Designing a minibinder against spermidine acetyltransferase

The binder covers a surface of Streptomyces spermidine acetyltransferase that combines a helix rich in lysine and arginine, strands bearing both charged and nonpolar side chains, and loops with acidic residues and a phenylalanine. The binder itself is a miniprotein of 63 residues. Every structure and every effect on binding described here is computed, not measured.

Target sequence: MTATAVRCEPVTAATHDAVIGLKVLPEQKDFVASNKRSMKLARKRPEAEPLALFHGSELVGFALLIPLPDTPGAVLLERFMIDRRAQGRGLGRLGMRAVLERCRADGRTTVRLSVVPGNRVAIGLYRSLGFGETGEVEDGETVMELTWPDTDTDTDTGTGTGTGTAASPDR

Starting binder: DEREYGRPQAIRMLRRETGLSREDFMAVFGKFGNLERISDSLADVIFDELMPVADRKAAEAAA

Modelled complex:
């Protein structure tokens, strides 16, 4: 089977050391905390979800999801990184899709992240995946969110079926 | 060999991890003085000091 997608899986004892060994490019260190720190956080906060990203058998990245307790159905994408040796191959987009698919499968309705305004590549990627800026700024970072409607994305539960000529913008 | 963070990065990181407002965060973080570089080990100590405040604030918000 040809590996054309990224999978995300919970970090396990078997993958832990390899995940900690992943490195961003040197110029990205100011944008992304170490994976070692992310794994320490996950041990102290059992609700945190550390995820390994695979392209085929290759470990290519890491993500950390943290539920937002004040907003049911919302999760913070606190960390997202692709290893420096795997960058430039489109794996950032595939990795983000895998994370977002997991969020939807888990019943999440909102994914939130923040990004340094100078990280134009990441901002462009997030926009292409449907994230929008909320207008909020947290400690100098731009807040972006992706929200999915509820499972009923049309008005079929209403009485007005078949009268509109315009489709939903994304349907 | 231990990863270190500059002060602005450490503040952003620890605030996001704890969910604290800047005011509540700085009430704890300020006790550690004017740190310019923060190791992973020191960040863990600071996090442990922040979490009781974060847990109280989360509990108050849920009430």
């Amino acid at each position: 089977m040809t590996a054309t997608a990224v999978r995300c899986e919970p970090v396990t004892a078997a993958t832990h050391d390899a995940v900690i060994g992943l490195k961003v490019l040197p110029e990205q260190k100011d944008f992304v905390a170490s994976n070692k720190r992310s794994m320490k956080l996950a041990r102290k906060r059992p609700e945190a979800e550390p995820l390994a990203l695979f392209h085929g058998s290759e470990l290519v990245g890491f993500a950390l999801l943290i539920p937002l307790p004040d907003t049911p159905g919302a999760v913070l994408l606190e960390r997202f990184m692709i290893d420096r040796r795997a960058q430039g191959r489109g794996l950032g987009r595939l990795g983000m899709r895998a994370v977002l698919e997991r969020c939807r499968a888990d019943g999440r309705t909102t994914v939130r992240l923040s990004v340094v305004p100078g990280n134009r590549v990441a901002i462009g990627l997030y926009r292409s995946l449907g994230f929008g800026e909320t207008g909020e700024v947290e400690d100098g970072e731009t807040v972006m969110e992706l929200t999915w409607p509820d499972t009923d994305t049309d008005t079929d539960t209403g009485t007005g079926t078949g009268t509109g000529t315009a489709a939903s913008p994304d349907r | 060999d231990e990863r270190e963070y500059g002060r602005p990065q450490a503040i952003r990181m620890l605030r996001r991890e704890t969910g604290l407002s800047r005011e509540d965060f700085m009430a704890v973080f300020g006790k550690f003085g004017n740190l310019e570089r923060i190791s992973d080990s020191l960040a863990d100590v600071i996090f442990d000091e922040l979490m009781p405040v974060a847990d109280r604030k989360a509990a108050e918000a849920a009430a």

Each candidate is made from the running best and compared with it. At first that is the starting binder, which has no reliably predicted position on the target.

What do Q9N and T18W do to affinity for the target?

Result: They leave predicted affinity about the same. Both sit in the binder's first helix, and neither version of the binder is placed well enough to read contacts from. The starting binder remains the running best.

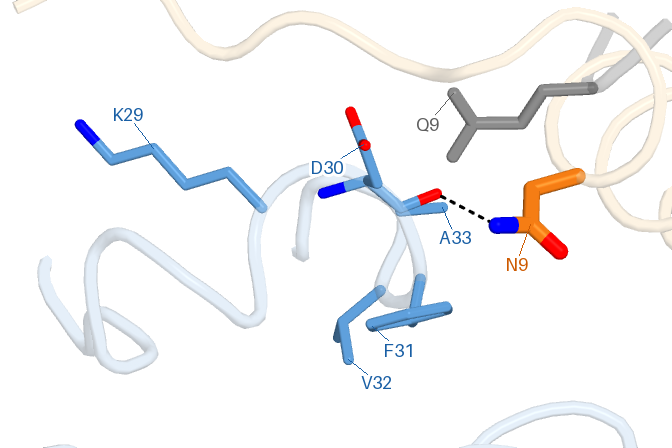
Q9N is shown near target Lys29, Asp30 and Phe31, with the old side chain gray, the new one orange and the target's residues blue. Dashes in these pictures mark polar contacts in a single prediction; the discussion ignores those that don't recur across predictions.

True or false: S21D, G30N, E36D and D40E together weaken binding.

Result: False; predicted binding barely shifts. These polar substitutions, in loops (21 and 36), the second helix (30) and the third (40), still give no dependable binding arrangement, and the candidate is set aside.

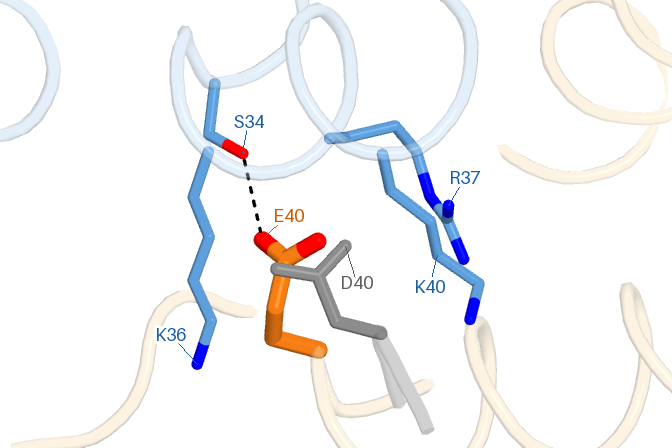
D40E is shown with target Ser34, Lys36, Arg37 and Lys40.

Does R12A with D40E raise, lower or preserve binding?

Result: It raises predicted binding, and both substitutions are carried forward. The binder now has a defined position. Its Glu40, in the third helix, hydrogen-bonds to target Ser34 and lies against target Arg37, forming a salt bridge (a pairing of opposite charges). Its Ala12, in the first helix, just brushes target Asp139 and Glu141.

Glutamate reaches farther than aspartate, and alanine may relieve crowding. D40E brings no gain in the previous combination, which points toward R12A, but neither is tested alone.

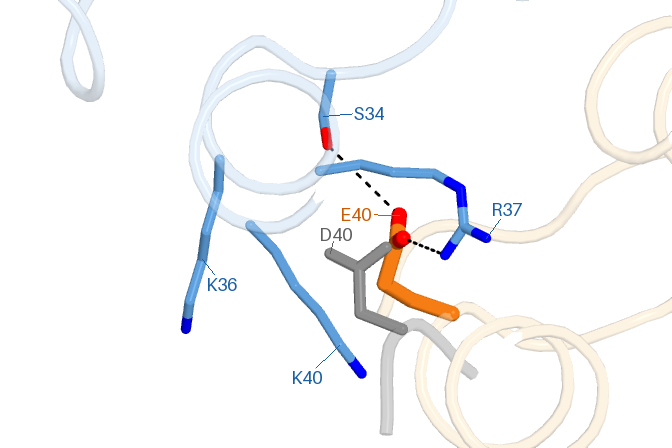
D40E appears beside target Ser34, Lys36, Arg37 and Lys40.

What does R15Y do to affinity?

Result: It greatly reduces predicted affinity and is dropped. Binder Arg15, in the first helix, rests against target Asp139 and forms a salt bridge with it. Tyrosine has no positive charge to offer, which may be why the binder can no longer be placed reliably.

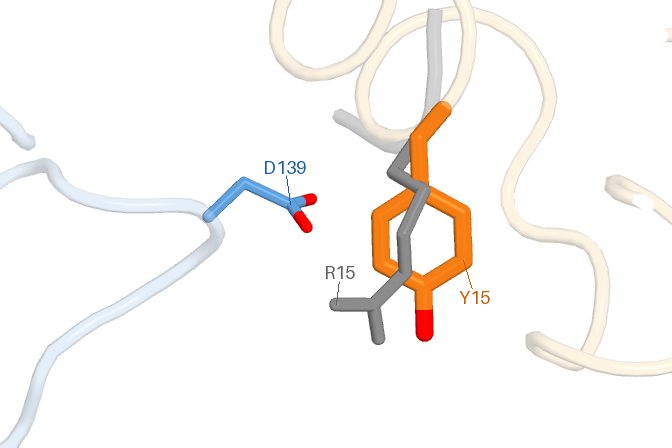
R15Y is shown with target Asp139.

True or false: combining P8V, Q9M, E40N and D48G makes a weaker binder.

Result: True, it is predicted to be far weaker and is not kept. In the running best, first-helix Gln9 hydrogen-bonds to the backbone of target Lys29, while Pro8 has no lasting contact. Third-helix Glu40 and Asp48 pair with target Arg37 and Lys44. The candidate has no settled position, plausibly because it removes acids facing the target's basic helix, though the blame cannot be divided.

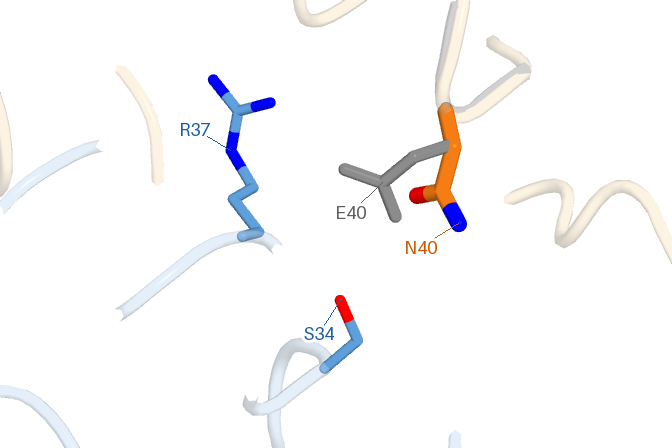
E40N is shown near target Ser34 and Arg37, with the candidate laid onto the earlier design's pose.

Indicate whether Q9H raises, lowers or preserves binding.

Result: It raises predicted binding by a large margin and joins the running best. Binder Gln9 leans on target Asp30 and bonds to the backbone of target Lys29, whereas His9 hydrogen-bonds to Glu141 on a target strand. The fairly rigid histidine ring may present its hydrogen-bond donor well to that carboxylate.

Elsewhere, binder Arg16 trades its hydrogen bond to target Ser114 for close packing, and binder Asp48 loses its salt bridge with target Lys44.

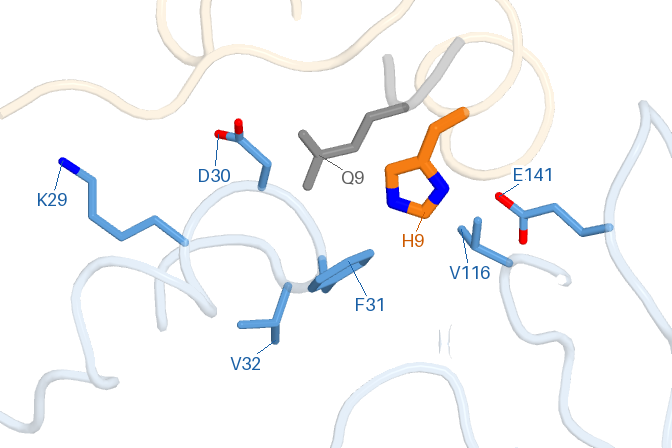
Q9H is shown among target Lys29, Asp30, Phe31 and Glu141.

What happens to affinity with D1N, P8A, L14M and R16E?

Result: Predicted affinity falls steeply, and the candidate, whose placement becomes uncertain, is dropped. In the running best, Asp1 at the chain's start pairs with target Lys29, while Pro8 and Leu14 only graze the target. First-helix Arg16 lies across target Leu76, Glu78 and Ser114 and forms salt bridges with Glu78 and Glu141. Putting a negative charge among those acids is the likeliest cause, although R16E is not isolated.

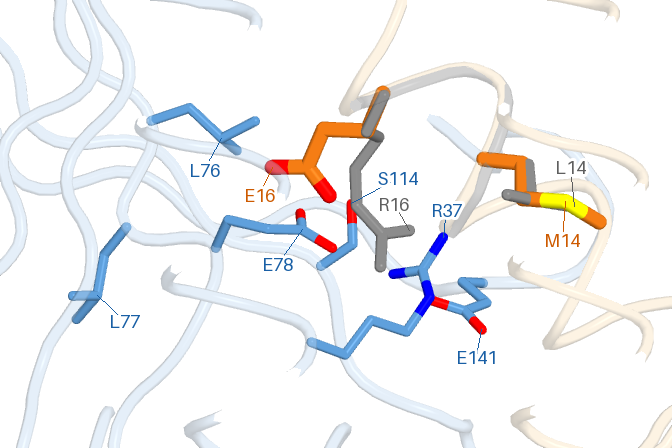
R16E and L14M are overlaid on the earlier design's pose near target Arg37, Leu76, Glu78 and Glu141.

True or false: Y5L, L14M, R15M and A43F together weaken binding.

Result: True, predicted binding is much weaker, with no trustworthy placement, so none is kept. Binder Tyr5, in the first strand, ordinarily rests on target Asp30, and binder Leu14 and Ala43 lightly touch target Arg37. Removing the charge of binder Arg15 echoes R15Y, but the lost ring at 5 or the added bulk at 43 could also matter.

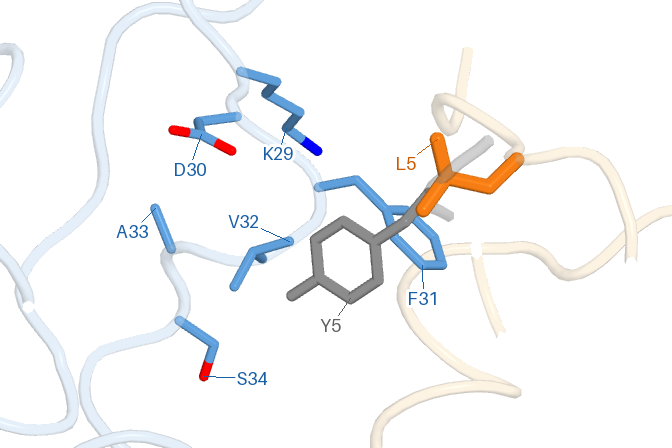
Y5L is shown along target residues Lys29 to Ser34.

Does L42E with D55R raise, lower or preserve binding?

Result: It raises predicted binding, and both third-helix substitutions are kept. Position 42 has no lasting target contact before or after. Binder Arg55 just reaches target Lys44, where Asp55 has no steady partner, and binder Asp48 regains its salt bridge with that lysine. The benefit may therefore be indirect, and neither substitution can claim it alone.

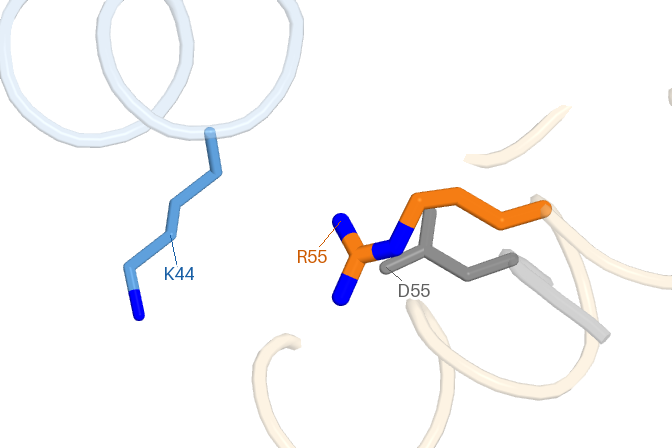
D55R is shown with target Lys44.

What does E4Y do to affinity?

Result: It leaves predicted affinity essentially alone, and the running best stays. Binder Glu4, in the first strand, skims target Asp30, while Tyr4 makes a backbone hydrogen bond to it. Such a bond does not need a tyrosine ring, which may explain why so little changes.

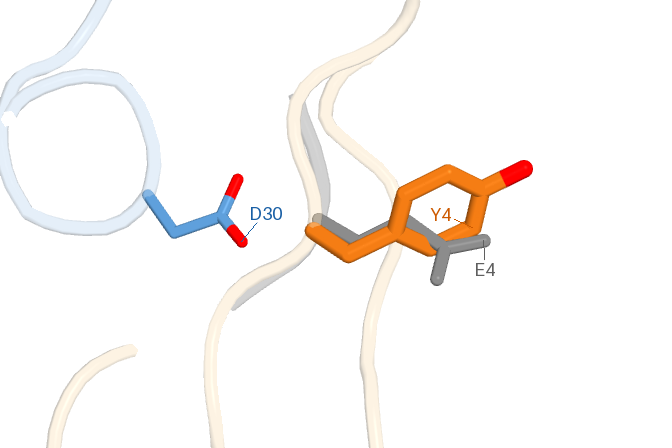
E4Y is shown with target Asp30.

True or false: D1E, G6S, H9Q and I11V make a weaker binder.

Result: True, it is predicted to be weaker and is discarded. Binder Glu1 keeps the backbone hydrogen bond to target Lys29 but lacks Asp1's salt bridge. Binder Gln9 gives up the histidine's bond to target Glu141 and only brushes target Asp30 and Phe31. Contacts at positions 6 and 11 do not change, so the losses at 1 and 9 are the more plausible causes.

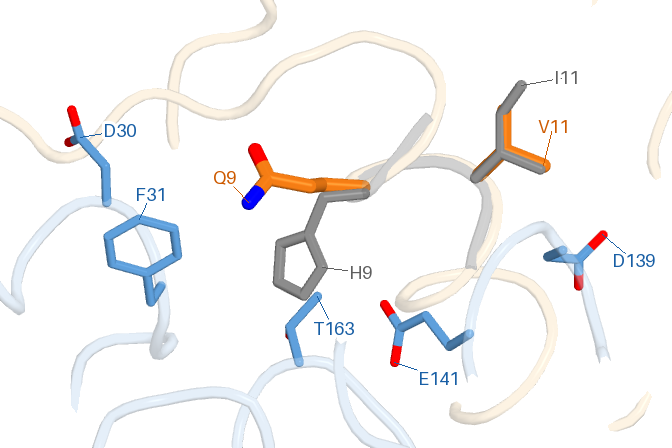
H9Q and I11V are shown with target Asp30, Phe31, Asp139 and Glu141.

Indicate whether R16H raises, lowers or preserves binding.

Result: It lowers predicted binding sharply and is not kept. Binder His16 still sits against target Leu76 and Glu78, and it hydrogen-bonds to target Glu78 and Glu138, but the salt bridges to Glu78 and Glu141 vanish. A shorter, mostly neutral side chain seems a poor replacement in this acidic patch. Among other shifts, binder Asp1 loses its salt bridge with target Lys29.

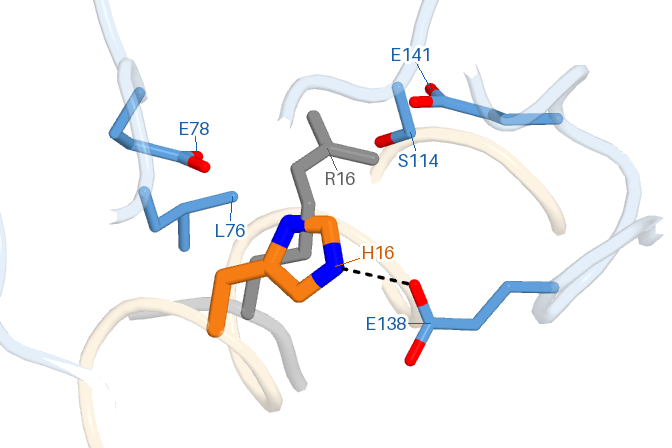
R16H is shown among target Leu76, Glu78, Ser114, Glu138 and Glu141.

How do I11E and F47M affect affinity?

Result: They reduce predicted affinity and are dropped. Binder Phe47, in the third helix, presses against target Leu41 and Lys44, whereas Met47 makes only glancing contact. A broad ring probably covers the leucine and the lysine's hydrocarbon stem better. Binder Glu11 loses the isoleucine's faint contact with target Asp139, perhaps through charge repulsion, so either substitution could contribute. Target Lys40 also switches partners from binder Asp48 to Asp44.

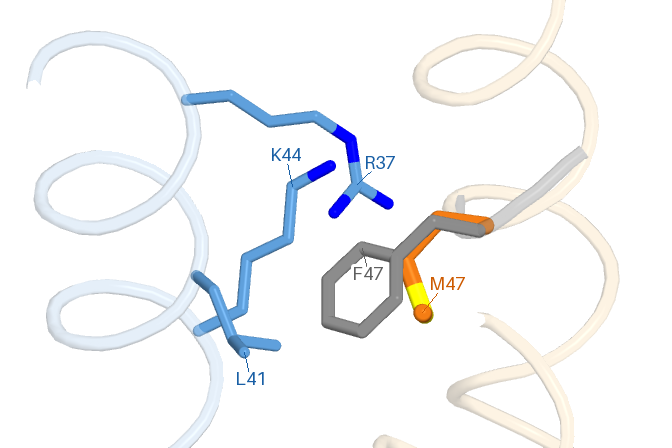
F47M is shown with target Arg37, Leu41 and Lys44.

True or false: E4Y, G6P, I11V and S39P together weaken binding.

Result: False, predicted binding strengthens, and all four are carried forward. In the first strand, Pro6 settles against target Phe31, where glycine has no steady contact, and Tyr4 makes its backbone bond to target Asp30. Binder Val11 grazes target Asp139 as isoleucine does, and position 39, in the second strand, still lacks a lasting contact. Binder Tyr5 and His9 gain packing against target Ala33 and Phe31 respectively, while binder Asp1 loses its backbone bond to target Lys29.

Proline fits well against aromatic rings and stiffens a backbone. Since E4Y alone changes little, G6P is an appealing explanation, but an unproven one.

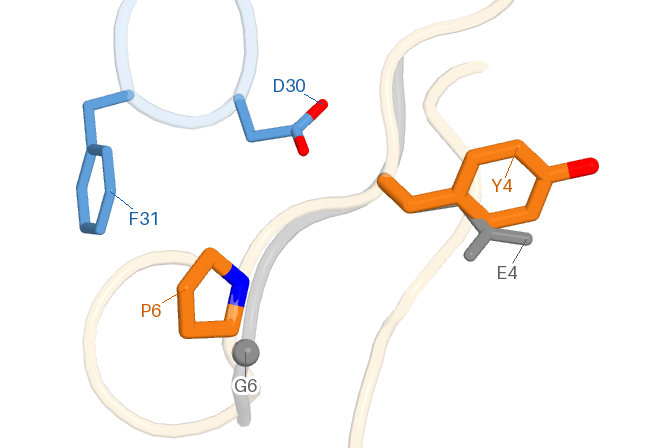
E4Y and G6P are shown with target Asp30 and Phe31.

Does E17F raise, lower or preserve binding?

Result: It lowers predicted binding greatly and is rejected. Binder Glu17, in the first helix, forms salt bridges with target Arg37 and Arg79, lies against target Leu41 and makes a backbone hydrogen bond to target Arg45. It also sits near the like charge of target Glu78, yet replacing it leaves no reliable placement. The salt bridges probably outweigh that repulsion, and phenylalanine may be too bulky as well.

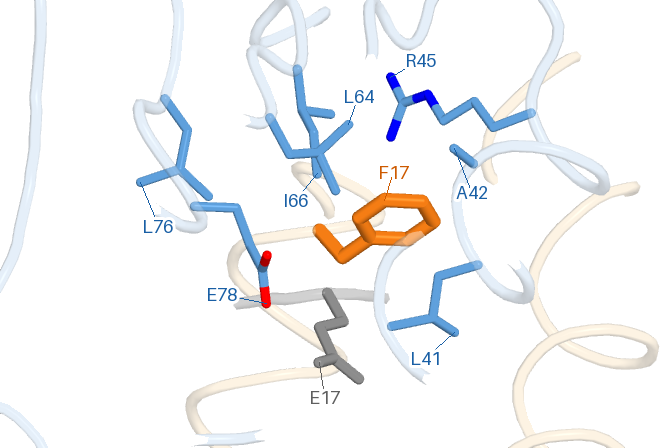
E17F is shown among target Leu41, Arg45, Ile66, Leu76 and Glu78.

What does R16H do to affinity in the present running best?

Result: It reduces predicted affinity again, though less severely, and Arg16 stays. Binder His16 keeps the packing against target Leu76 and Glu78 and hydrogen-bonds to the latter, but no longer engages target Ser114 or Glu141. Losses in two backgrounds suggest that arginine's charge and reach matter here.

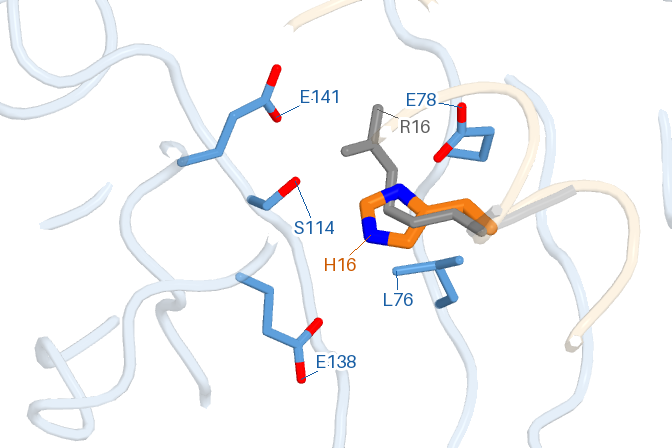
R16H appears with target Leu76, Glu78, Ser114 and Glu141.

True or false: H9Q, A12R, K31R and N34V make a weaker binder.

Result: True, it is predicted to be far weaker and is discarded. Binder Gln9 loses the histidine's hydrogen bonds to target Glu141 and the backbone of target Phe31. Binder Arg12 adds a salt bridge with Glu141, which Ala12 simply rests against, yet binder Pro6 and Arg16 lose their packing with target Phe31 and Ser114. The larger side chain may displace its neighbors, although the substitutions are not separated. Binder positions 31 and 34 have no steady target contact either way.

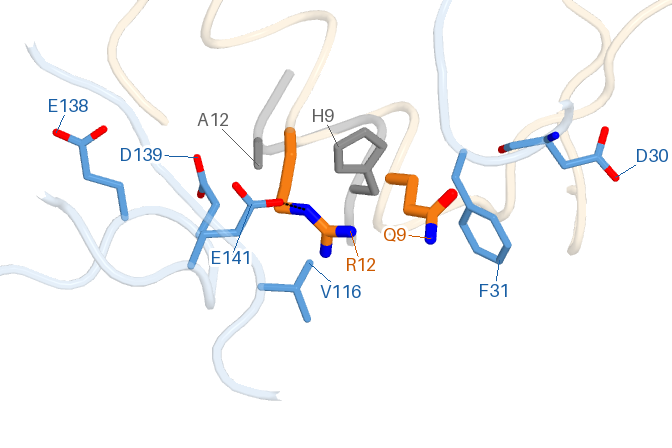
A12R and H9Q are shown with target Asp30, Phe31, Asp139 and Glu141.

Indicate whether Y4E with H9Q raises, lowers or preserves binding.

Result: It lowers predicted binding and is not kept. Binder Glu4 retains the backbone bond to target Asp30, but Gln9 only skims target Phe31 and Glu141, to which His9 hydrogen-bonds, and binder Pro6 again loses its packing with Phe31. H9Q is the likelier cause, given the small effect of changing position 4 alone.

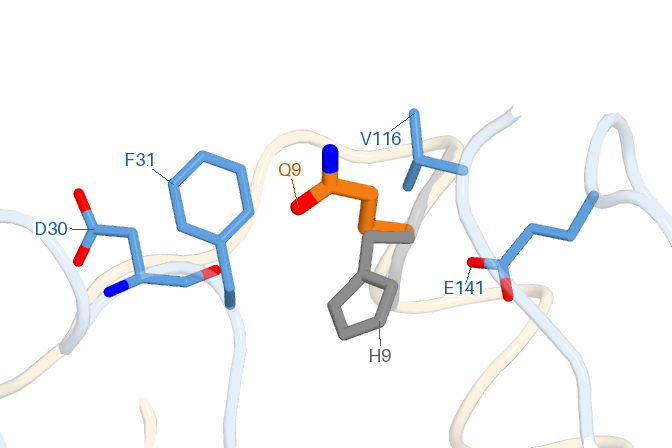
H9Q is shown with target Asp30, Phe31, Val116 and Glu141.

The best design overall carries E4Y, G6P, Q9H, I11V, R12A, S39P, D40E, L42E and D55R. It is predicted to bind far better than the starting binder, with a confidently modelled interface.

Final binder: DERYYPRPHAVAMLRRETGLSREDFMAVFGKFGNLERIPESEADVIFDELMPVARRKAAEAAA

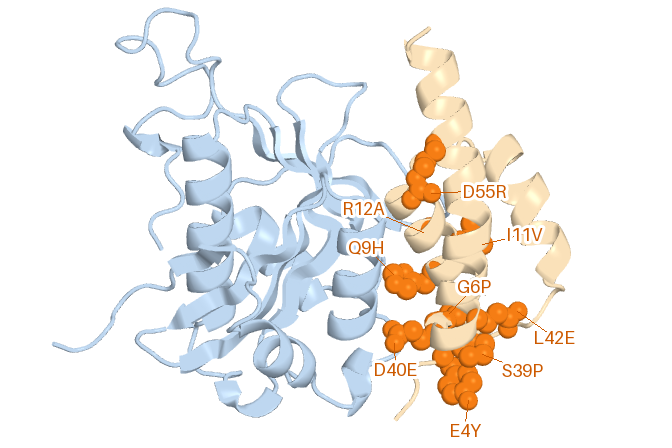
The whole final complex is shown with the target pale blue, the binder pale orange and the side chains that differ from the start as orange spheres.

What does this target want from a binder?

The predictions favor a first helix that matches the target's charges. Single substitutions give the firmest evidence: histidine at 9 for target Glu141 and Phe31, arginine at 15 for target Asp139, arginine at 16 for target Glu78 and Glu141, and glutamate at 17 for target Arg37 and Arg79.

With less certainty, since the evidence comes from combinations, they favor a small residue at 12, proline at 6 against target Phe31, and phenylalanine at 47 against target Leu41 and Lys44. In the final model, binder Glu40, Asp44 and Asp48 engage target Ser34, Arg37 and Lys40, while binder Asp1, Arg3 and Tyr5 line the target stretch from Lys29 to Ser34.

The predictions argue against removing the charges at binder positions 15 to 17, returning glutamine to 9, and probably adding bulk at 12 or stripping acids from 40 and 48. A new hydrogen bond or salt bridge is no assurance of better predicted binding when it comes at the cost of these contacts.